Client: The target is a response regulator receiver protein from Pseudomonadota.

Target sequence: MSKVQSILIVDDDEHCIELLRLALNAAGAVSILAETESEIAANHIMSNPIDLVVLDIKMPKVNGFDVLKQLRGEGDKTPVIMLSGSSYQQDIDRAYQLGCNSYFEKPGSLDDYRKFATCLVEYWSTGYVPIGA

Starting minibinder: SRSSRRAFLRAIAARMSFKEIKEYIRNNALSDDDIMELIFKIMMRNKDNDRESLEEIIELLKEALALVNNPEDREFLRRFLRIYQRRLKKASQ

The two are predicted to dock like this:
Amino acid sequence: MSKVQSILIVDDDEHCIELLRLALNAAGAVSILAETESEIAANHIMSNPIDLVVLDIKMPKVNGFDVLKQLRGEGDKTPVIMLSGSSYQQDIDRAYQLGCNSYFEKPGSLDDYRKFATCLVEYWSTGYVPIGA
Amino acid sequence: SRSSRRAFLRAIAARMSFKEIKEYIRNNALSDDDIMELIFKIMMRNKDNDRESLEEIIELLKEALALVNNPEDREFLRRFLRIYQRRLKKASQ
Repeated sequence: MSKVQSILIVDDDEHCIELLRLALNAAGAVSILAETESEIAANHIMSNPIDLVVLDIKMPKVNGFDVLKQLRGEGDKTPVIMLSGSSYQQDIDRAYQLGCNSYFEKPGSLDDYRKFATCLVEYWSTGYVPIGA
Repeated sequence: SRSSRRAFLRAIAARMSFKEIKEYIRNNALSDDDIMELIFKIMMRNKDNDRESLEEIIELLKEALALVNNPEDREFLRRFLRIYQRRLKKASQ
């Protein structure tokens, strides 16, 4: 039985949200939520029982680094998986310094989105998540 | 080979217009996977909400839906078709 029950996708792009939603559903995820408004994303995570966050970096106004920084600045330990169009080492290093749990480049094909979703569900179904996330 | 075909499809999807992609799909006996790869690349390349772009994407998704048999791929196509149709209705107001 999976310990992760709710996954929040934070991305301003409806395409990416629906891609992930479809792939995660097919992989067996039970609750998939979305937040398109990056400026309220940290509050959404902290105010709700979110077990895992998939967080895009490039968003208008408040980017993914800002959301992550806000979360960790408030002491929130919810696991955060960065999903970014960037594979620059500087961006990867910055995300980990800010306290992400993992960093993935956005998949380049539908098959790779499906593989990512399967790996994510299988990995987190066996892990422990922080209480109060 | 599958690897060579996937590389070719990625290359043409990066440079071809909607019209050219539509003709390519019509004139070649592509597998469901190849069609979906082209559709995915075009969708990710073209995120504009203008009327012309939306009309072109909608037509392309309808063409793909007429050819694709895999149920999971058909669900992908149907969901995005609904999203684009909704956007087109708003762009027409």

Consultant: Every structure and binding effect here comes from computational prediction, not measurement.

Client: The first round edits the binder: F to S at position 40 and K to W at 41. F40 rests against target L19, G108, S109, L110 and Y113; K41 hydrogen-bonds to G108's backbone. Does this help or hurt?

Consultant: It is predicted to hurt badly, leaving no reliable pose. Serine probably cannot fill that largely hydrophobic patch, though the tryptophan may contribute. The start remains the running best.

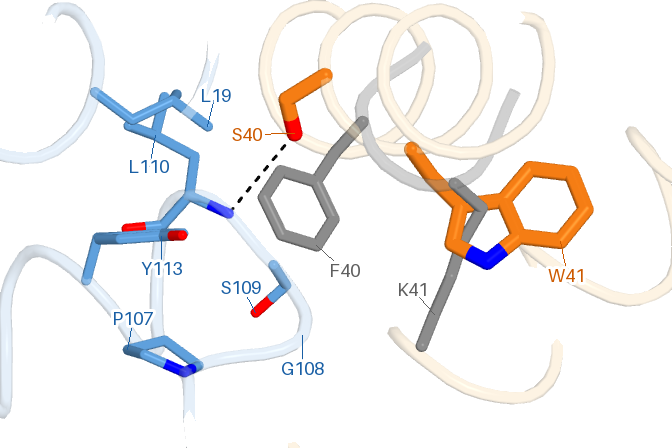
F to S at 40 and K to W at 41 near target L19, G108 and L110, with old side chains gray, new ones orange and target residues blue. Throughout, dashed lines are the polar contacts of just the one model drawn; the text follows the consensus of the predictions, so the two can differ.

Client: Next, E to V at 37, F to M at 76 and R to Q at 79. E37 grazes target S109 and L110, F76 contacts L19, L22 and L110, and R79 touches L22 and salt-bridges E18. Stronger or weaker?

Consultant: Much weaker, the prediction suggests, with no settled placement. Flexible methionine may cover those leucines less well than a ring.

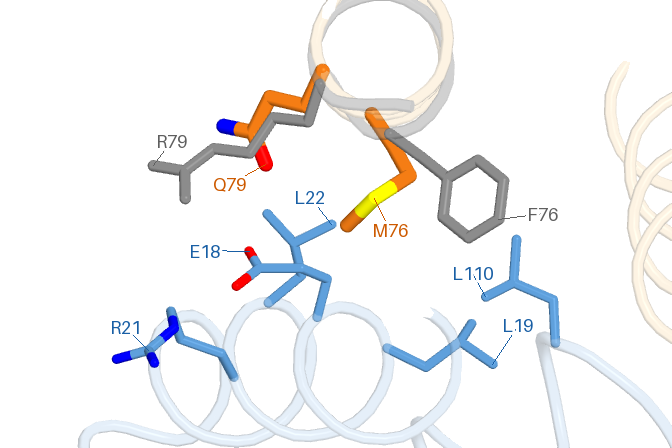
F to M at 76 and R to Q at 79, overlaid on the earlier pose, near target E18, L19, L22 and L110.

Client: What is the expected effect of F to A at 40 with F to Q at 80? F40 covers the target's L19 patch; F80 lies against its H15 and E18.

Consultant: Expected to diminish binding. The docking becomes uncertain, plausibly because two large nonpolar surfaces disappear.

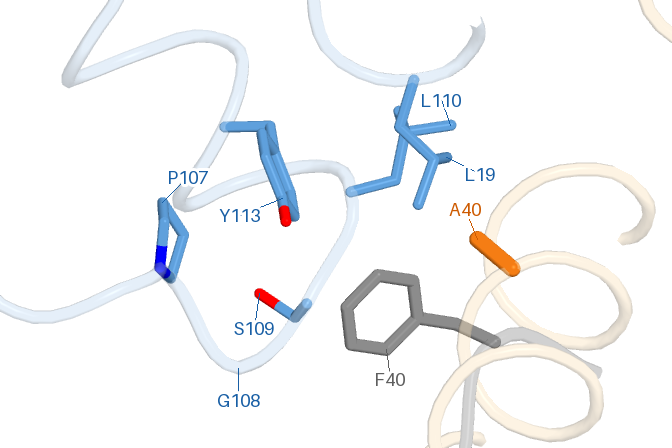
F to A at 40 near target L19, L110 and Y113.

Client: Assess E to D at 72, D to Q at 73 and R to F at 79. Both acids pair with target R114, E72 also touches A26, and R79 pairs with E18.

Consultant: Likely to lose much affinity, and no dependable complex emerges. Shortening one acid and neutralising the other may undo the pairing with R114.

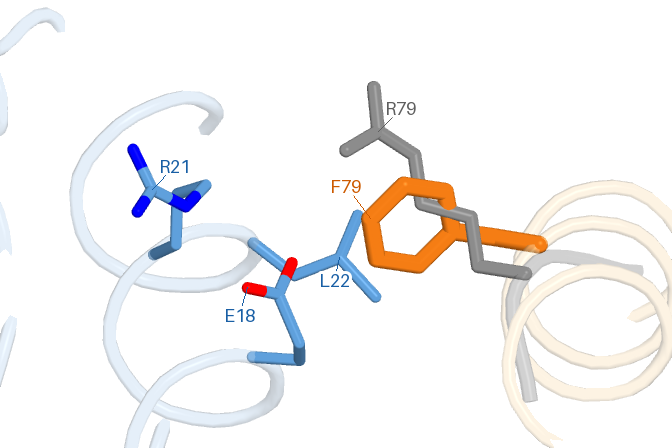
R to F at 79 near target E18, R21 and L22.

Client: How is recognition affected by N to K at 69, F to W at 80 and Y to R at 84? N69 has no steady contact, F80 meets target H15 and E18, and Y84 hydrogen-bonds to H15.

Consultant: Predicted recognition suffers greatly, and the pose is unresolved. A bulkier ring and a new charge may fit poorly around H15.

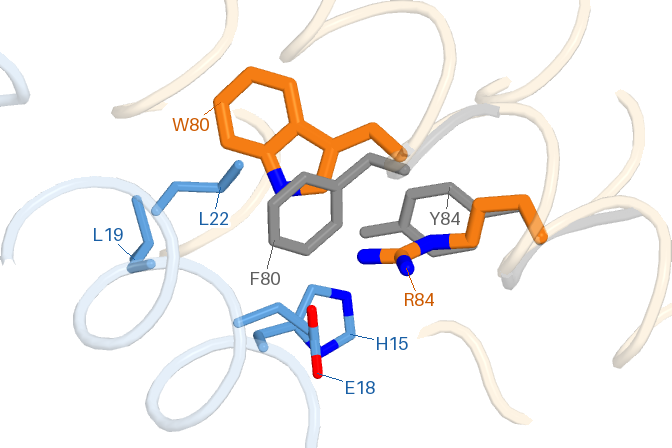
F to W at 80 and Y to R at 84, overlaid on the earlier pose, near target H15, E18 and L19.

Client: Would F to Y at 76 with R to Y at 87 lose grip? F76 touches the target's leucines, and R87 salt-bridges its E14.

Consultant: Yes, its modelled grip loosens. Y76 keeps target L22 and L110 but loses L19, Y87 hydrogen-bonds to E14, and binder M44 leaves H15. The hydroxyl at 76 may suit leucines poorly.

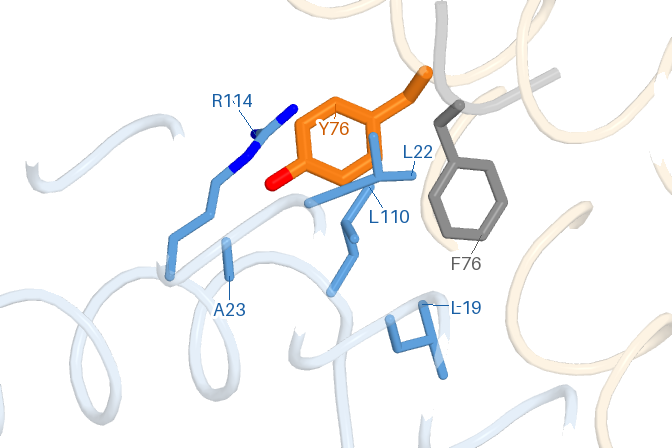
F to Y at 76 near target L19, L22 and L110.

Client: Does K to E at 47 with I to V at 83 help or hurt? K47 salt-bridges target D13; I83 sits against E14 and E18.

Consultant: It hurts severely in the prediction, which cannot place the binder reliably. Glutamate would likely repel D13, and valine offers less reach.

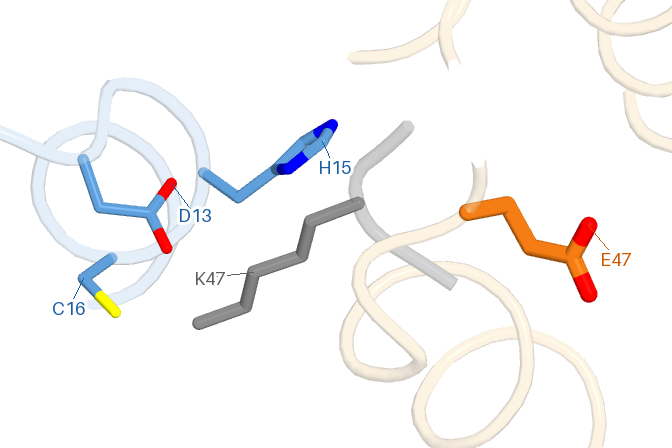
K to E at 47 near target D13 and H15.

Client: Is K to H at 41 with Y to V at 84 a stronger or weaker candidate? The old residues hydrogen-bond to target G108 and H15, respectively.

Consultant: Far weaker, it seems, with no convincing modelled pose. Valine may be too short to cover H15, though neither edit is isolated.

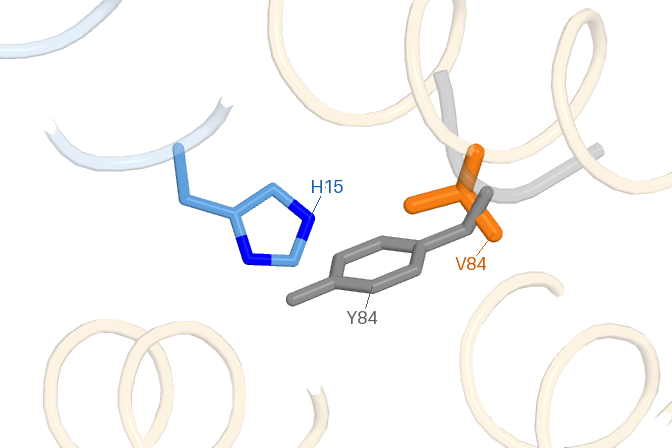
Y to V at 84 near target H15.

Client: What should I expect from E to L at 37, F to V at 76 and R to A at 86? E37 skims target S109 and L110, F76 meets the leucines, and R86 pairs with E14.

Consultant: Expect diminished binding and an uncertain arrangement. Valine probably leaves a gap where the ring sat.

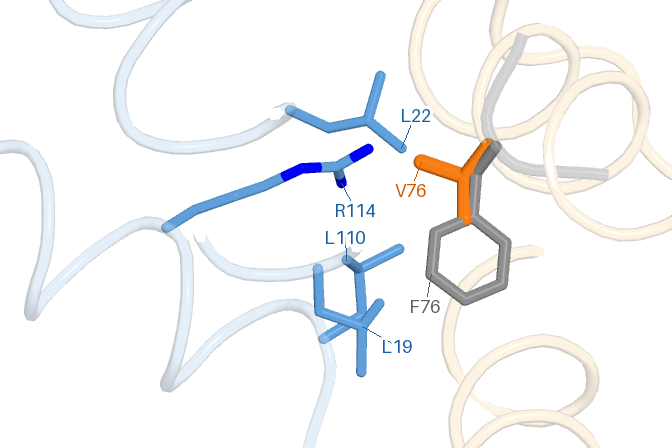
F to V at 76 near target L19, L22 and L110.

Client: Assess F to T at 40 and R to T at 79. F40 occupies the patch between target L19 and L110; R79 reaches E18 and L22.

Consultant: Likely a large loss of affinity, without a trustworthy pose. Threonine, like serine and alanine, is probably too small for that patch.

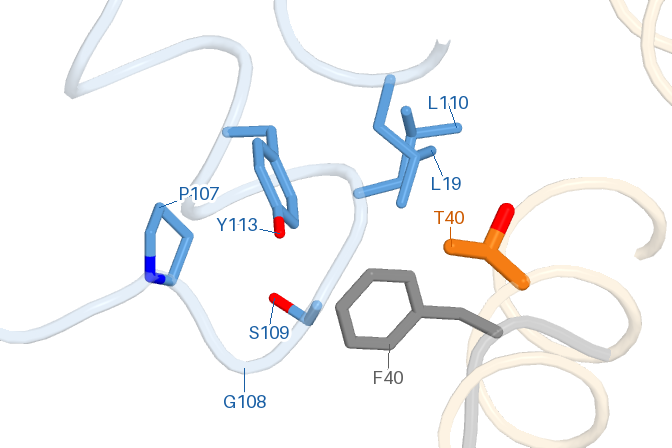
F to T at 40 near target L19, L110 and Y113.

Client: What happens to recognition with E to Q at 37 and F to Y at 40? E37 brushes target S109 and L110, which F40 also contacts.

Consultant: Predicted recognition suffers sharply, and no clear docking survives. Both edits look conservative, so perhaps the patch has no room for a hydroxyl, or E37's charge matters.

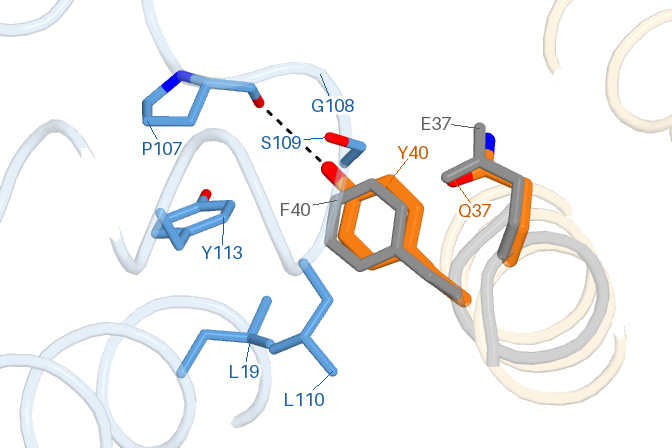
F to Y at 40 and E to Q at 37 near target L19, S109 and L110.

Client: Would K to L at 47, E to D at 75 and R to K at 86 lose grip? K47 pairs with target D13, R86 with E14, and E75 grazes L22.

Consultant: Yes, its predicted grip loosens greatly, leaving the pose in doubt. Leucine cannot pair with D13, which may explain it.

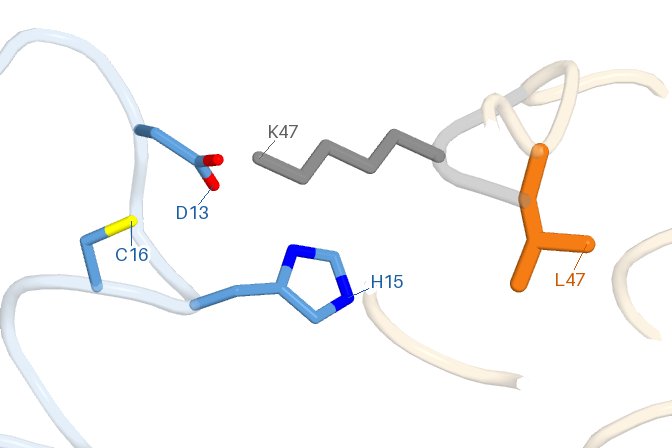
K to L at 47, overlaid on the earlier pose, near target D13 and H15.

Client: Does K to R at 41 with M to F at 43 help or hurt? K41 bonds to the target's G108 backbone; M43 leans on its H15.

Consultant: It is predicted to hurt. No firm placement results, possibly because a rigid ring crowds H15.

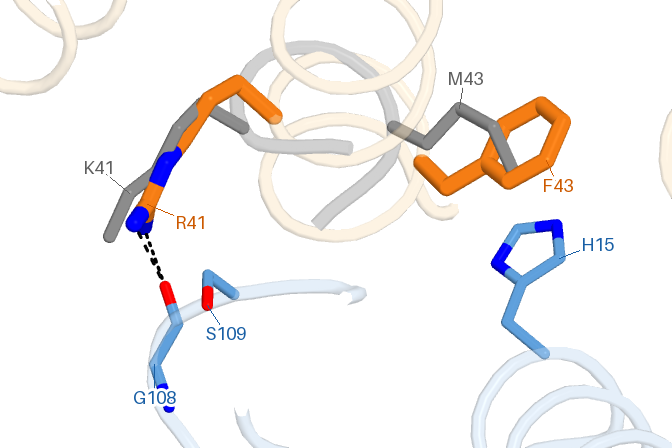
K to R at 41 and M to F at 43 near target H15 and G108.

Client: Stronger or weaker with E to R at 75, F to V at 76 and F to Y at 80? E75 skims target L22, F76 meets the leucines, and F80 contacts H15 and E18.

Consultant: Much weaker by prediction, with no dependable pose. Valine at 76 again accompanies a loss, though both phenylalanines may matter.

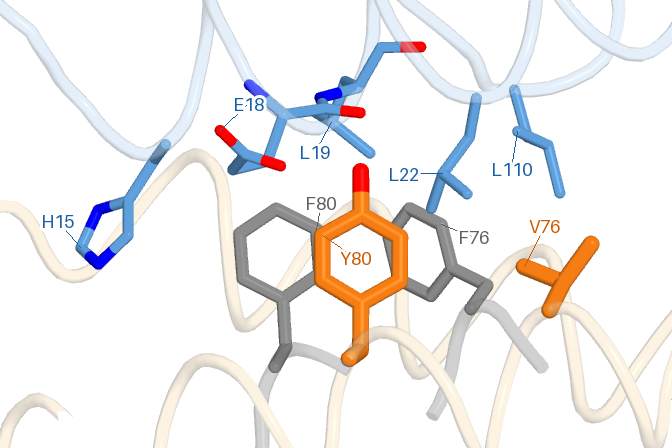
F to Y at 80 and F to V at 76 near target H15, L19, L22 and L110.

Client: What is the expected effect of N to Q at 27 and M to A at 36? N27 has no steady target contact; M36 presses against target L110.

Consultant: Expected to enhance binding greatly, making this the running best. Q27 stays uninvolved and A36 only grazes L110, while binder E37 settles against S109 and L110. Removing bulk may allow closer seating, though the edit at 27 could contribute.

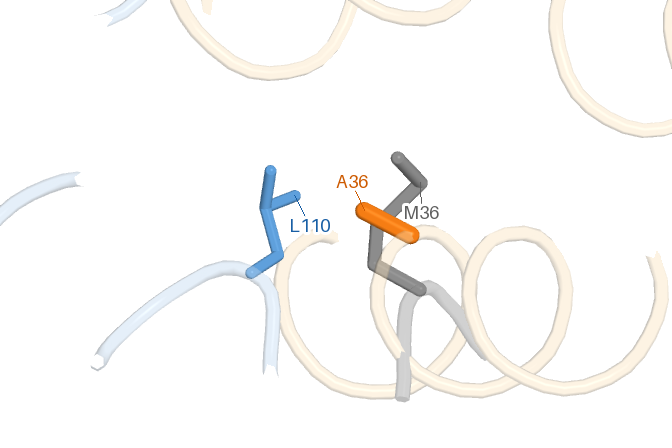
M to A at 36 near target L110.

Client: On that background, assess K to H at 41, R to G at 79 and Y to M at 84. K41 bonds to target G108 and Y84 to H15; R79 touches L22 and pairs with E18, but lies near positive R21.

Consultant: Likely to gain affinity, so all three carry forward. H41 and G79 make only glancing contact, while M84 lies against H15. Binder M43 trades its contact with H15 for a backbone hydrogen bond, K47 and E72 gain contact with D13 and A26, and F76 and F80 leave L22. Relieving repulsion from R21 may help, although earlier variants lacking R79 fared poorly, so the cause is uncertain.

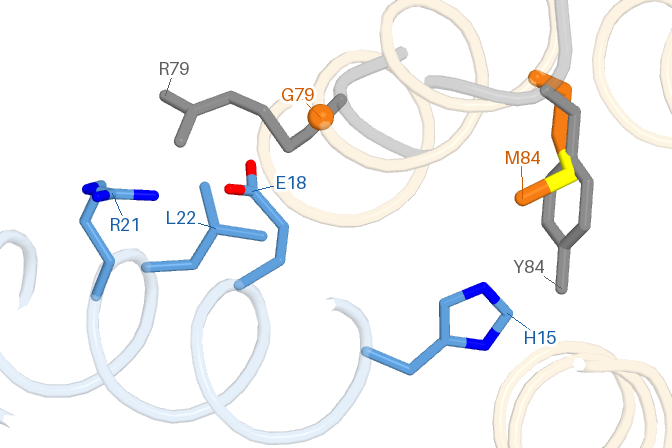
R to G at 79 and Y to M at 84 near target H15, E18, R21 and L22.

Client: How does recognition respond to R to I at 6, I to L at 83 and R to L at 87? R6 now touches target S109 and pairs with D112, I83 meets E14 and E18, and R87 pairs with E14 and bonds to H15.

Consultant: Predicted recognition improves, and this becomes the running best. I6 contacts S109 and D111, L83 adds H15, and L87 just brushes E14 and H15. Binder F80 regains L22, while F76 loses L19. A snugger nonpolar fit may outweigh the lost salt bridges.

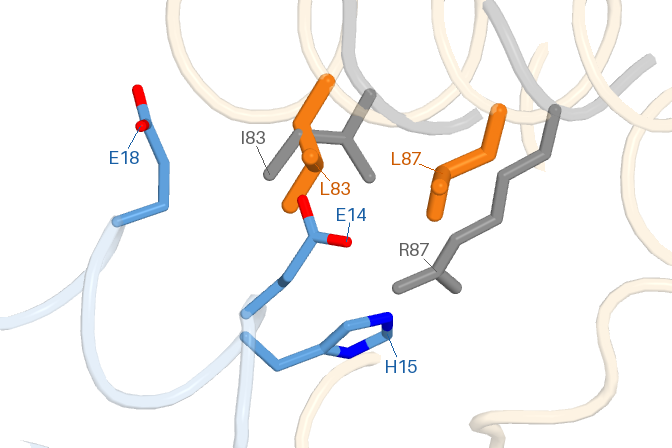
I to L at 83 and R to L at 87 near target E14, H15 and E18.

Client: Would R to H at 10 with R to I at 86 lose grip? R10 hydrogen-bonds to the target's G108 backbone; R86 pairs with its E14.

Consultant: No, its modelled grip stays about the same, and the running best stands. H10 touches S109, I86 has no steady partner, and binder F76 regains L19. The new contacts may offset the lost bonds.

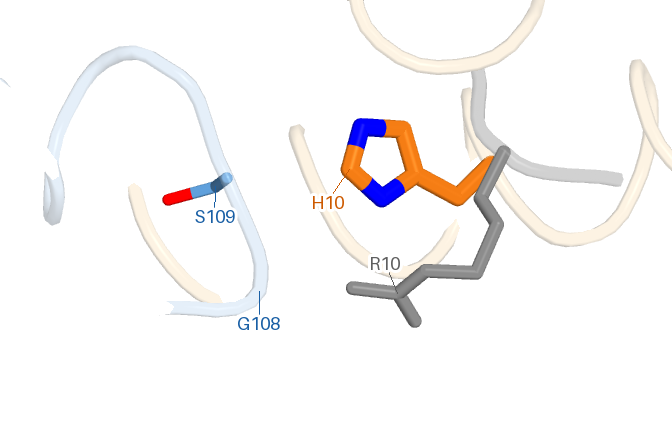
R to H at 10 near target G108 and S109.

Client: Do R to T at 10, L to Q at 83 and R to N at 86 help or hurt? The arginines hold target G108 and E14; L83 lies across E14, H15 and E18.

Consultant: They are predicted to hurt badly, so none is kept. T10 and N86 lack steady contacts, and binder E72 leaves A26. Q83 hydrogen-bonds to E14 and keeps E18 but loses H15. Since both arginines were just replaced without cost, losing leucine is the likeliest cause, though it is not isolated.

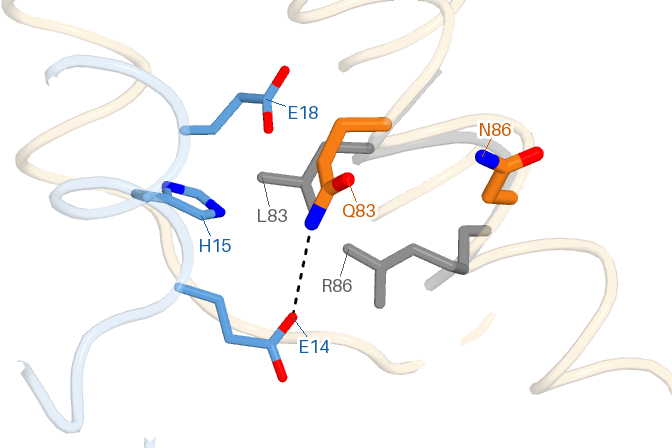
L to Q at 83 and R to N at 86 near target E14, H15 and E18.

Client: Which design is best overall?

Consultant: The one from round 17, carrying I6, Q27, A36, H41, G79, L83, M84 and L87. It has a confidently modelled interface and is predicted to bind far better than the start.

Final sequence: SRSSRIAFLRAIAARMSFKEIKEYIRQNALSDDDIAELIFHIMMRNKDNDRESLEEIIELLKEALALVNNPEDREFLRGFLRLMQRLLKKASQ

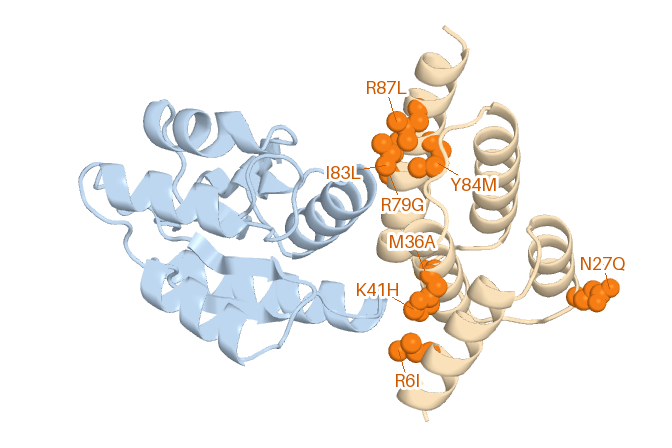
The final complex, with the target pale blue, the binder pale orange and side chains that differ from the start as orange spheres.

Client: What does this target want from a binder?

Consultant: The predictions favor a nonpolar core: phenylalanines at binder positions 40, 76 and 80 over the target surface around L19, L22 and L110, with M44, L83 and M84 around its H15. At the edges, they favor positive K47 facing target D13, acidic E72 and D73 facing R114, and E37 hydrogen-bonding to the backbone of L110 and D111. Small residues at 36 and 79 accompany gains, and the arginines at 6, 10, 79, 86 and 87 look replaceable.

They disfavor shrinking, enlarging or adding a hydroxyl to the core phenylalanines, removing the positive charge at 47, and making 83 polar. Every round combines edits, so each preference remains an inference.